User: What surface does the binder cover on this target, a lecithin retinol acyltransferase family protein from Clostridia?

Target: MKWVYRECQYGDIIRVKLGSVYHYGIFASEDEVIAFGLPPTAENLKNQQDIKVLATDIDVFSCGNMIETAQLTLNEKRKRQSPDKTVSAARARIGEGSYNLIHNNCEHFVNEIVFGKKISEQELEVRRKWMRFHENKEGL

Starting binder: GYEKLAKYFAEFVKAEPELSGQSIFILAVMLGAQNPDEKFIDLLVDVVYEAMKDNFSPEEEKEIKKAIKNIIKENIKKLQ

Computed backbone of the complex, before any changes:
Amino acid sequence: MKWVYRECQYGDIIRVKLGSVYHYGIFASEDEVIAFGLPPTAENLKNQQDIKVLATDIDVFSCGNMIETAQLTLNEKRKRQSPDKTVSAARARIGEGSYNLIHNNCEHFVNEIVFGKKISEQELEVRRKWMRFHENKEGL
Amino acid sequence: GYEKLAKYFAEFVKAEPELSGQSIFILAVMLGAQNPDEKFIDLLVDVVYEAMKDNFSPEEEKEIKKAIKNIIKENIKKLQ
Repeated sequence: MKWVYRECQYGDIIRVKLGSVYHYGIFASEDEVIAFGLPPTAENLKNQQDIKVLATDIDVFSCGNMIETAQLTLNEKRKRQSPDKTVSAARARIGEGSYNLIHNNCEHFVNEIVFGKKISEQELEVRRKWMRFHENKEGL
Repeated sequence: GYEKLAKYFAEFVKAEPELSGQSIFILAVMLGAQNPDEKFIDLLVDVVYEAMKDNFSPEEEKEIKKAIKNIIKENIKKLQ
């Protein structure tokens, strides 16, 4: 997939860059962007201690930064769930916290919502990347 | 030691340029839950802060690190 600057459409995967990190979400409307956690602004870090799936408006999501929209390849478009199913699955996850994602192998927000992959598989992929990185540093 | 682990965590974050802030936080919580030592948690806070510091003024560093630490510690509690 590529990342492009285009008008957000229902069911799109969107992201913003904040410093050296990204924040990802699912666009339903300008009033409903569903994401895991809030973007890491000073205000958000000071006021929110629980990391969970939540809905915000587009301005809270973007923090005034340019929004990138995922442009799917033809094969990715064929593999993805419909926009309606994508948004419905995202909404069903609202309120899921870090406990659910870490202990229960809960589905990762973006990959299950869009491609039917479980959140636990995306979380395990980040963990596997970390484990391989750490093992390579130790010479294992 | 946990100092070496924190160094590798920092290197991993730099090697993964499209990593989300949420993934960085979750990994920090997982590492901290396995080793809930205050000095180790402070090192994890440093890694998370460095990844995000372009969002903040230098004067905010202590306040932001305190906020990051509170988030990590609260989410470690939820795992235990």

Expert: The 80-residue helical minibinder covers a target helix carrying W130, a strand around Y22, and a mostly nonpolar stretch from P40 to L45. All structures and effects here come from computational prediction of the interface, not from measurement.

User: What does M30H do to the starting binder?

Expert: It leaves predicted binding essentially unchanged. Methionine in helix 2 rests against target R127, while histidine only grazes R127 and I102, suggesting that this packing contributes little. The baseline keeps M30.

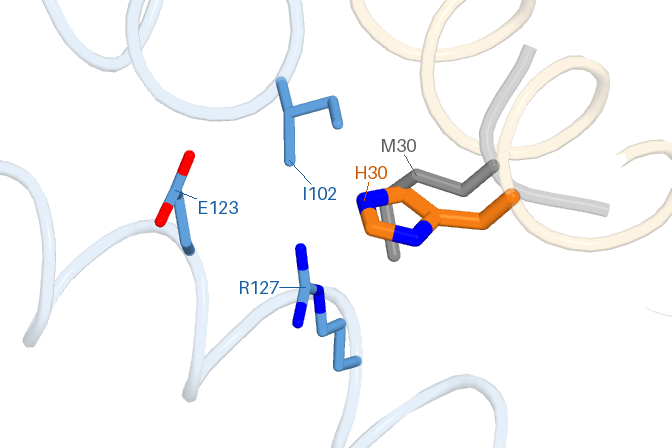
M30H near target I102 and R127, with the old side chain gray, the new one orange and target residues blue. Each close-up shows one of several predicted models, with close polar atoms joined by dashes; the text follows the consensus of the predictions, so the two can differ.

User: And G21A+L43E?

Expert: The pair is predicted to strengthen binding and becomes the baseline. Alanine keeps glycine's backbone hydrogen bond to target Y22 and adds packing against target V21 and P40. Its methyl group plausibly fills a small space and steadies helix 2. Binder position 43 makes no lasting target contact with either residue, but neither substitution is isolated.

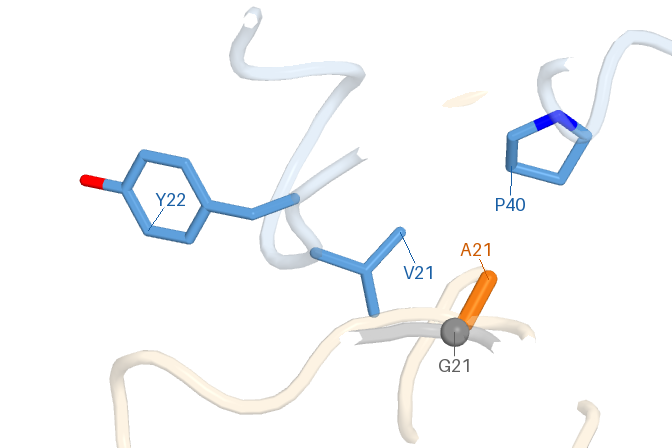
G21A beside target V21, Y22 and P40.

User: What about E18D?

Expert: This mutant underperforms in silico and is dropped. In this binder loop, aspartate retains the salt bridge to target R15 and the backbone hydrogen bond to Y24, but loses the packing on Y22, perhaps because it is one carbon shorter.

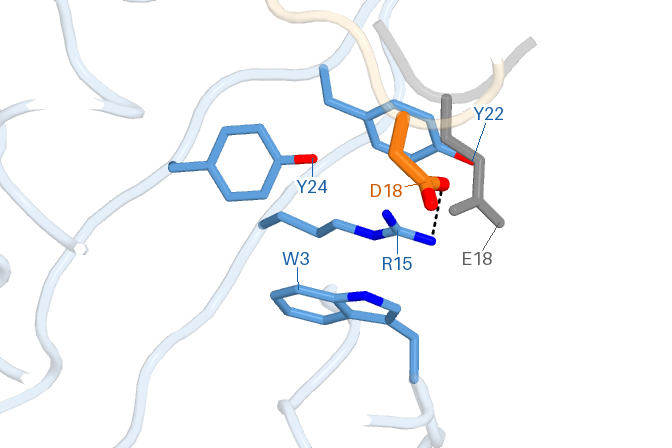
E18D among target R15, Y22 and Y24.

User: Suppose it comes as L5I+E18D?

Expert: That is computed to be unfavorable, so the baseline stands. Leucine in helix 1 lies against target W130 and H134, whereas isoleucine reaches only W130. Binder D18 again misses target Y22. Since E18D underperforms alone, the effect of L5I is unclear.

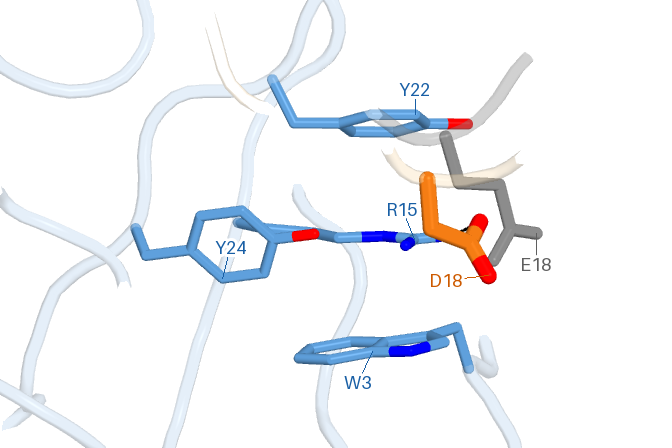
E18D, from L5I+E18D, with target R15, Y22 and Y24.

User: How does A51V fare?

Expert: It is predicted to weaken binding and is not kept. Both residues only brush target S20 and V21, so the direct contacts explain little. Elsewhere, binder F25 and I71 lose target I51. Valine, branched close to the backbone, may sit awkwardly in helix 3 and shift the fit.

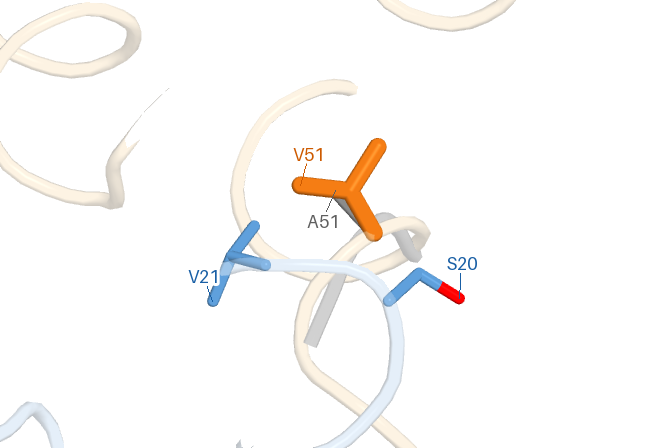
A51V near target S20 and V21.

User: What happens with A21P+F25H?

Expert: Predicted binding diminishes sharply, and the mutant is discarded. No reliable bound arrangement emerges, so its contacts are unknown. In the baseline, binder A21 hydrogen-bonds to the backbone of target Y22, and F25 packs against target L45 and I51. Proline lacks a backbone NH and histidine is more polar than phenylalanine, so either could be responsible.

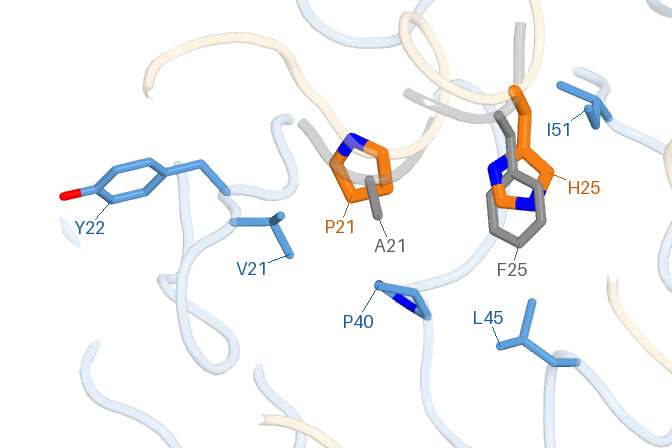
A21P+F25H with target V21, Y22, P40, L45 and I51.

User: And L27M+A51L?

Expert: The pair is about neutral in silico, and the baseline stays. Binder position 27 trades target V126 for W130, while binder Y8 and F9 lose W130. The new leucine gains a backbone hydrogen bond to target S20. Gains and losses may cancel, and bulk alone seems not to explain valine's result at position 51.

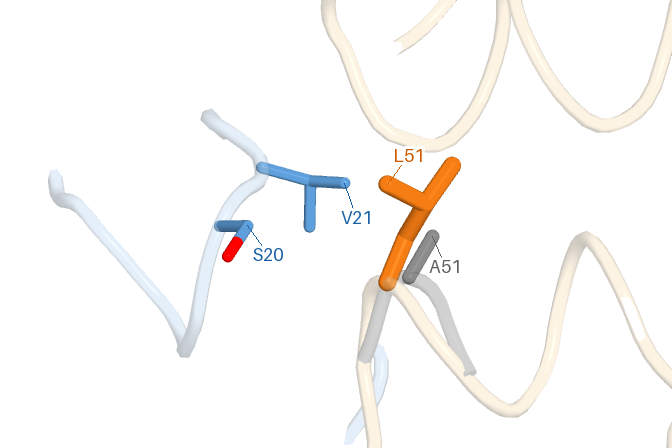
A51L near target S20 and V21.

User: What does Y8D+A21G do?

Expert: It is predicted to diminish binding, so neither substitution is kept. Tyrosine lies against target W130, H134 and K137. Aspartate still touches W130 and K137 and hydrogen-bonds to H134, but brings negative charge close to target E138. Glycine gives up alanine's snug contact with target V21 and P40. Both changes could contribute.

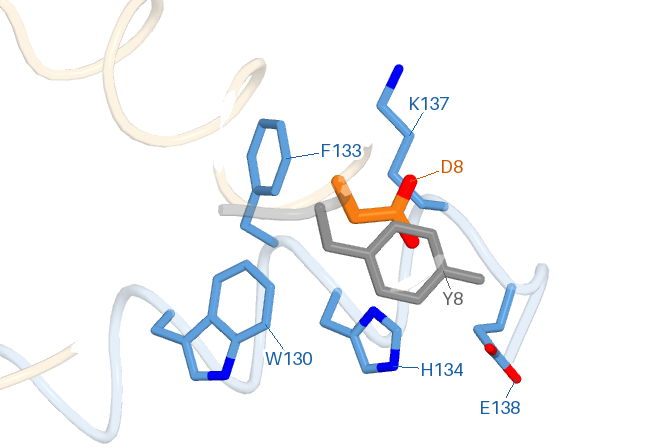
Y8D with target W130, H134, K137 and E138.

User: What about M30W+M52F?

Expert: This mutant underperforms badly in silico and is set aside. Tryptophan keeps target R127 but loses I102, which M30 touches in this baseline. Phenylalanine in helix 3 exchanges target P40 for V21 and L45. Binder I71 also loses target L45 and I51, suggesting that one or both rings displace existing packing.

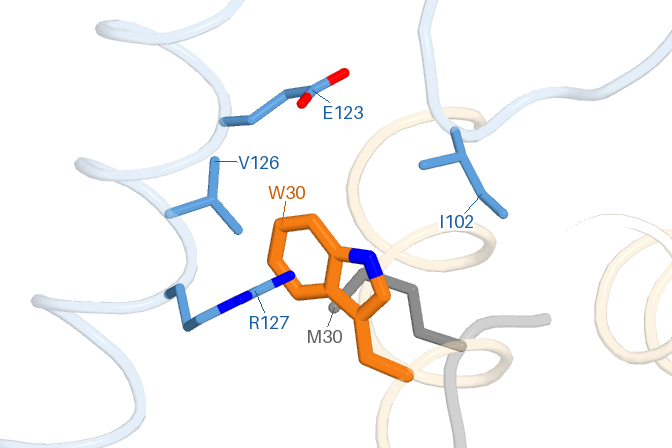
M30W among target I102, V126 and R127.

User: How does F9N+Q22I compare?

Expert: It is computed to be highly unfavorable and is dropped, with no dependable model of the complex. In the baseline, binder F9 packs against target W130, and Q22 touches target F36 and hydrogen-bonds to the L38 backbone. Asparagine removes a nonpolar ring, and isoleucine's side chain cannot hydrogen-bond. Their effects cannot be separated.

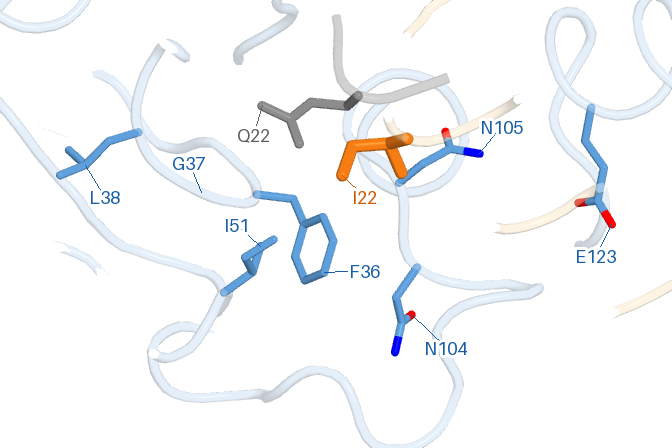
Q22I near target F36, L38 and N105.

User: And Y8F?

Expert: It is predicted to boost binding and joins the baseline. Phenylalanine keeps target W130 but loses tyrosine's contacts with H134 and K137, so the contacts do not explain the gain. Possibly this site prefers a ring without a hydroxyl, which is costly to shield from water.

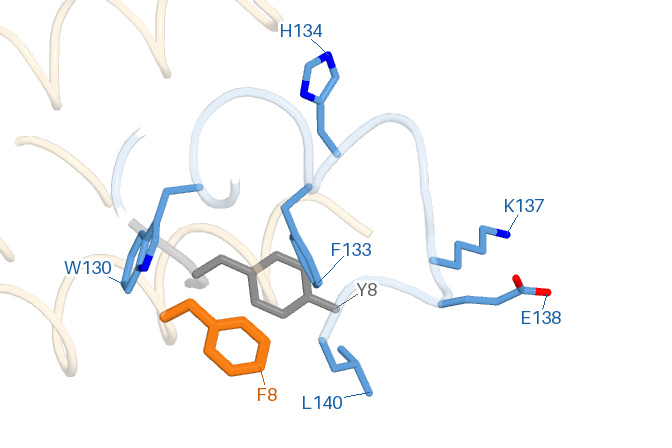
Y8F with target W130, F133, H134 and K137.

User: What follows from F8D?

Expert: Predicted binding weakens greatly, so F8 stays. Aspartate touches target W130 and K137 and hydrogen-bonds to H134, yet again sits near E138. Charge repulsion and loss of the ring probably outweigh the added contacts.

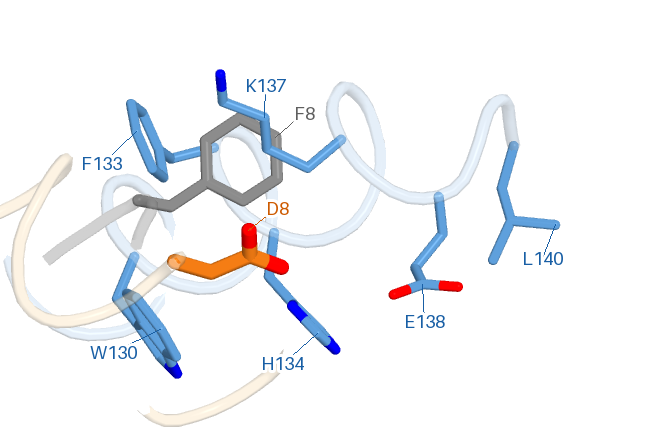
F8D with target W130, H134, K137 and E138.

User: What about I71F?

Expert: It is computed to be strongly unfavorable and is not adopted. Isoleucine in helix 4 nestles against target L45, Q49 and I51. Phenylalanine keeps I51 and reaches D50 but loses the others, and binder A67 also leaves target L45. The ring seems to fit poorly despite being nonpolar.

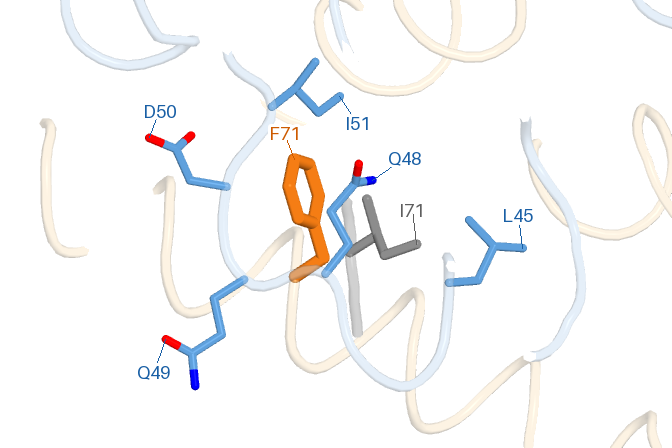
I71F among target L45, Q49, D50 and I51.

User: And F8D+E18D?

Expert: The pair underperforms by a wide margin in silico, leaving the baseline in place. Binder D8 again approaches target E138. D18 keeps target R15 and Y24 but loses Y22 and a salt bridge that glutamate makes to K118 in this baseline. F8D alone suffices for a large drop.

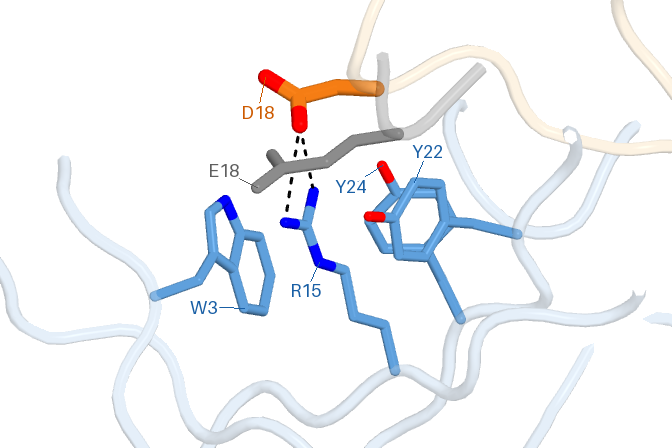
E18D with target R15, Y22 and Y24, the old binder superimposed on the new pose.

User: What does S20F+F56Y do?

Expert: It is predicted to weaken binding severely and is discarded. The mutant has no trustworthy placement on the target. In the baseline, binder S20 touches target Y24 and hydrogen-bonds to the V114 backbone, while F56 covers target T41, A42 and L45. A ring might crowd the first site, or a hydroxyl might disturb the second.

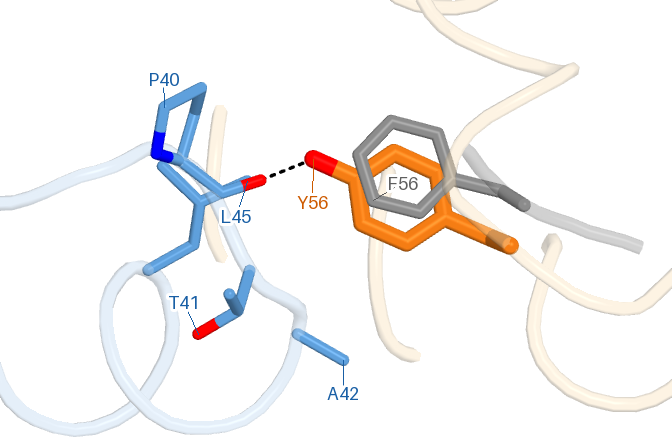
F56Y beside target T41, A42 and L45.

User: How about E18D+N70D?

Expert: This mutant outperforms in silico and becomes the baseline. Binder D18 loses target K118 but holds R15, Y24 and, this time, Y22. In helix 4, N70 has no persistent target contact and D70 only skims Q49, while nearby binder E74 gains target D50 and N75 hydrogen-bonds to the I51 backbone. Helix 4 may seat better, but N70D is never tested alone, and the baseline has changed since E18D was.

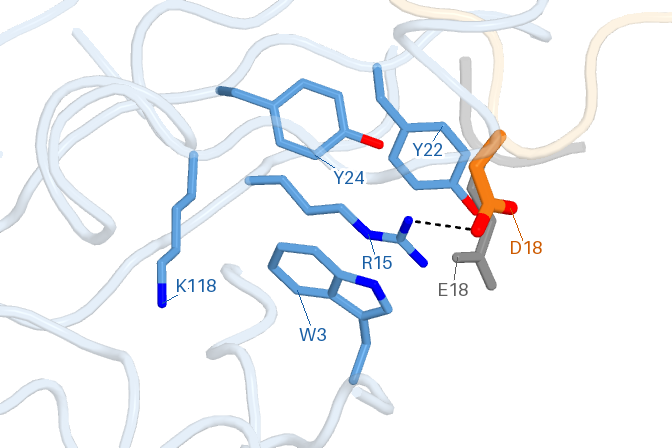
E18D with target R15, Y22, Y24 and K118.

User: And F9Y+I71N?

Expert: It is computed to be very unfavorable and is not kept. Binder position 9 loses its faint contact with target W130. Asparagine hydrogen-bonds to the target's Q48 backbone but forfeits isoleucine's packing on L45, Q49 and I51. That lost packing is the likelier cause, though F9Y may contribute.

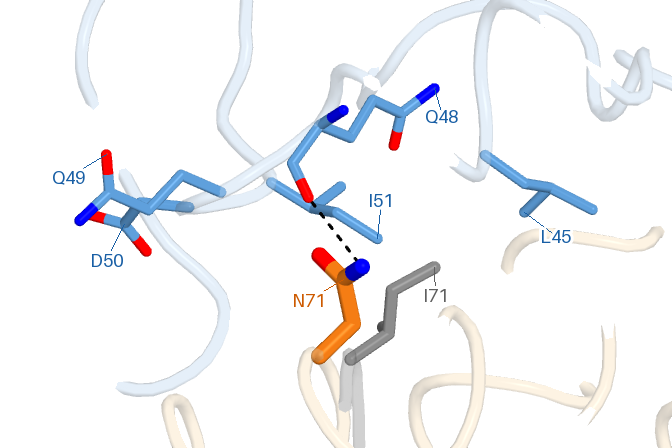
I71N with target L45, Q48, Q49 and I51.

User: Which design is best overall?

Expert: The one carrying Y8F+E18D+G21A+L43E+N70D, which is predicted to bind far better than the start, with a confidently modelled interface.

Final binder: GYEKLAKFFAEFVKAEPDLSAQSIFILAVMLGAQNPDEKFIDELVDVVYEAMKDNFSPEEEKEIKKAIKDIIKENIKKLQ

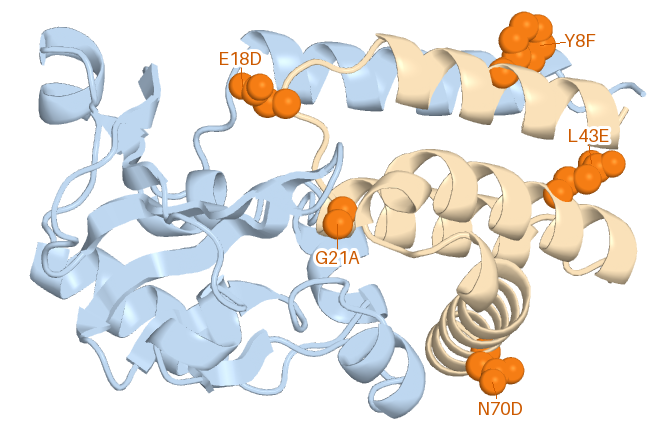
The final complex, with the target pale blue, the binder pale orange and side chains that differ from the start as orange spheres.

User: What does this target want from a binder?

Expert: The predictions favor well-fitted nonpolar side chains around a hydrogen-bonded core. Binder position 8 does best with phenylalanine, which ends up against target F133 and K137, while L27 and L31 cover target W130. Position 71 prefers isoleucine, sharing target L45 with binder F25 and F56.

In the core, the favored design has an acid at position 18 facing target R15, with aspartate succeeding only alongside N70D on the F8 baseline. Binder L19 and a small A21 pair with the backbone of target Y22, and Q22 hydrogen-bonds to target H23, Y24 and F36.

The predictions argue against aspartate at binder position 8, near target E138, valine at 51 and phenylalanine at 71. With less certainty, because they appear only in pairs, they also disfavor proline at 21, added rings at 20, 30 or 52, isoleucine at 22, and more polar residues at 9, 25, 56 or 71.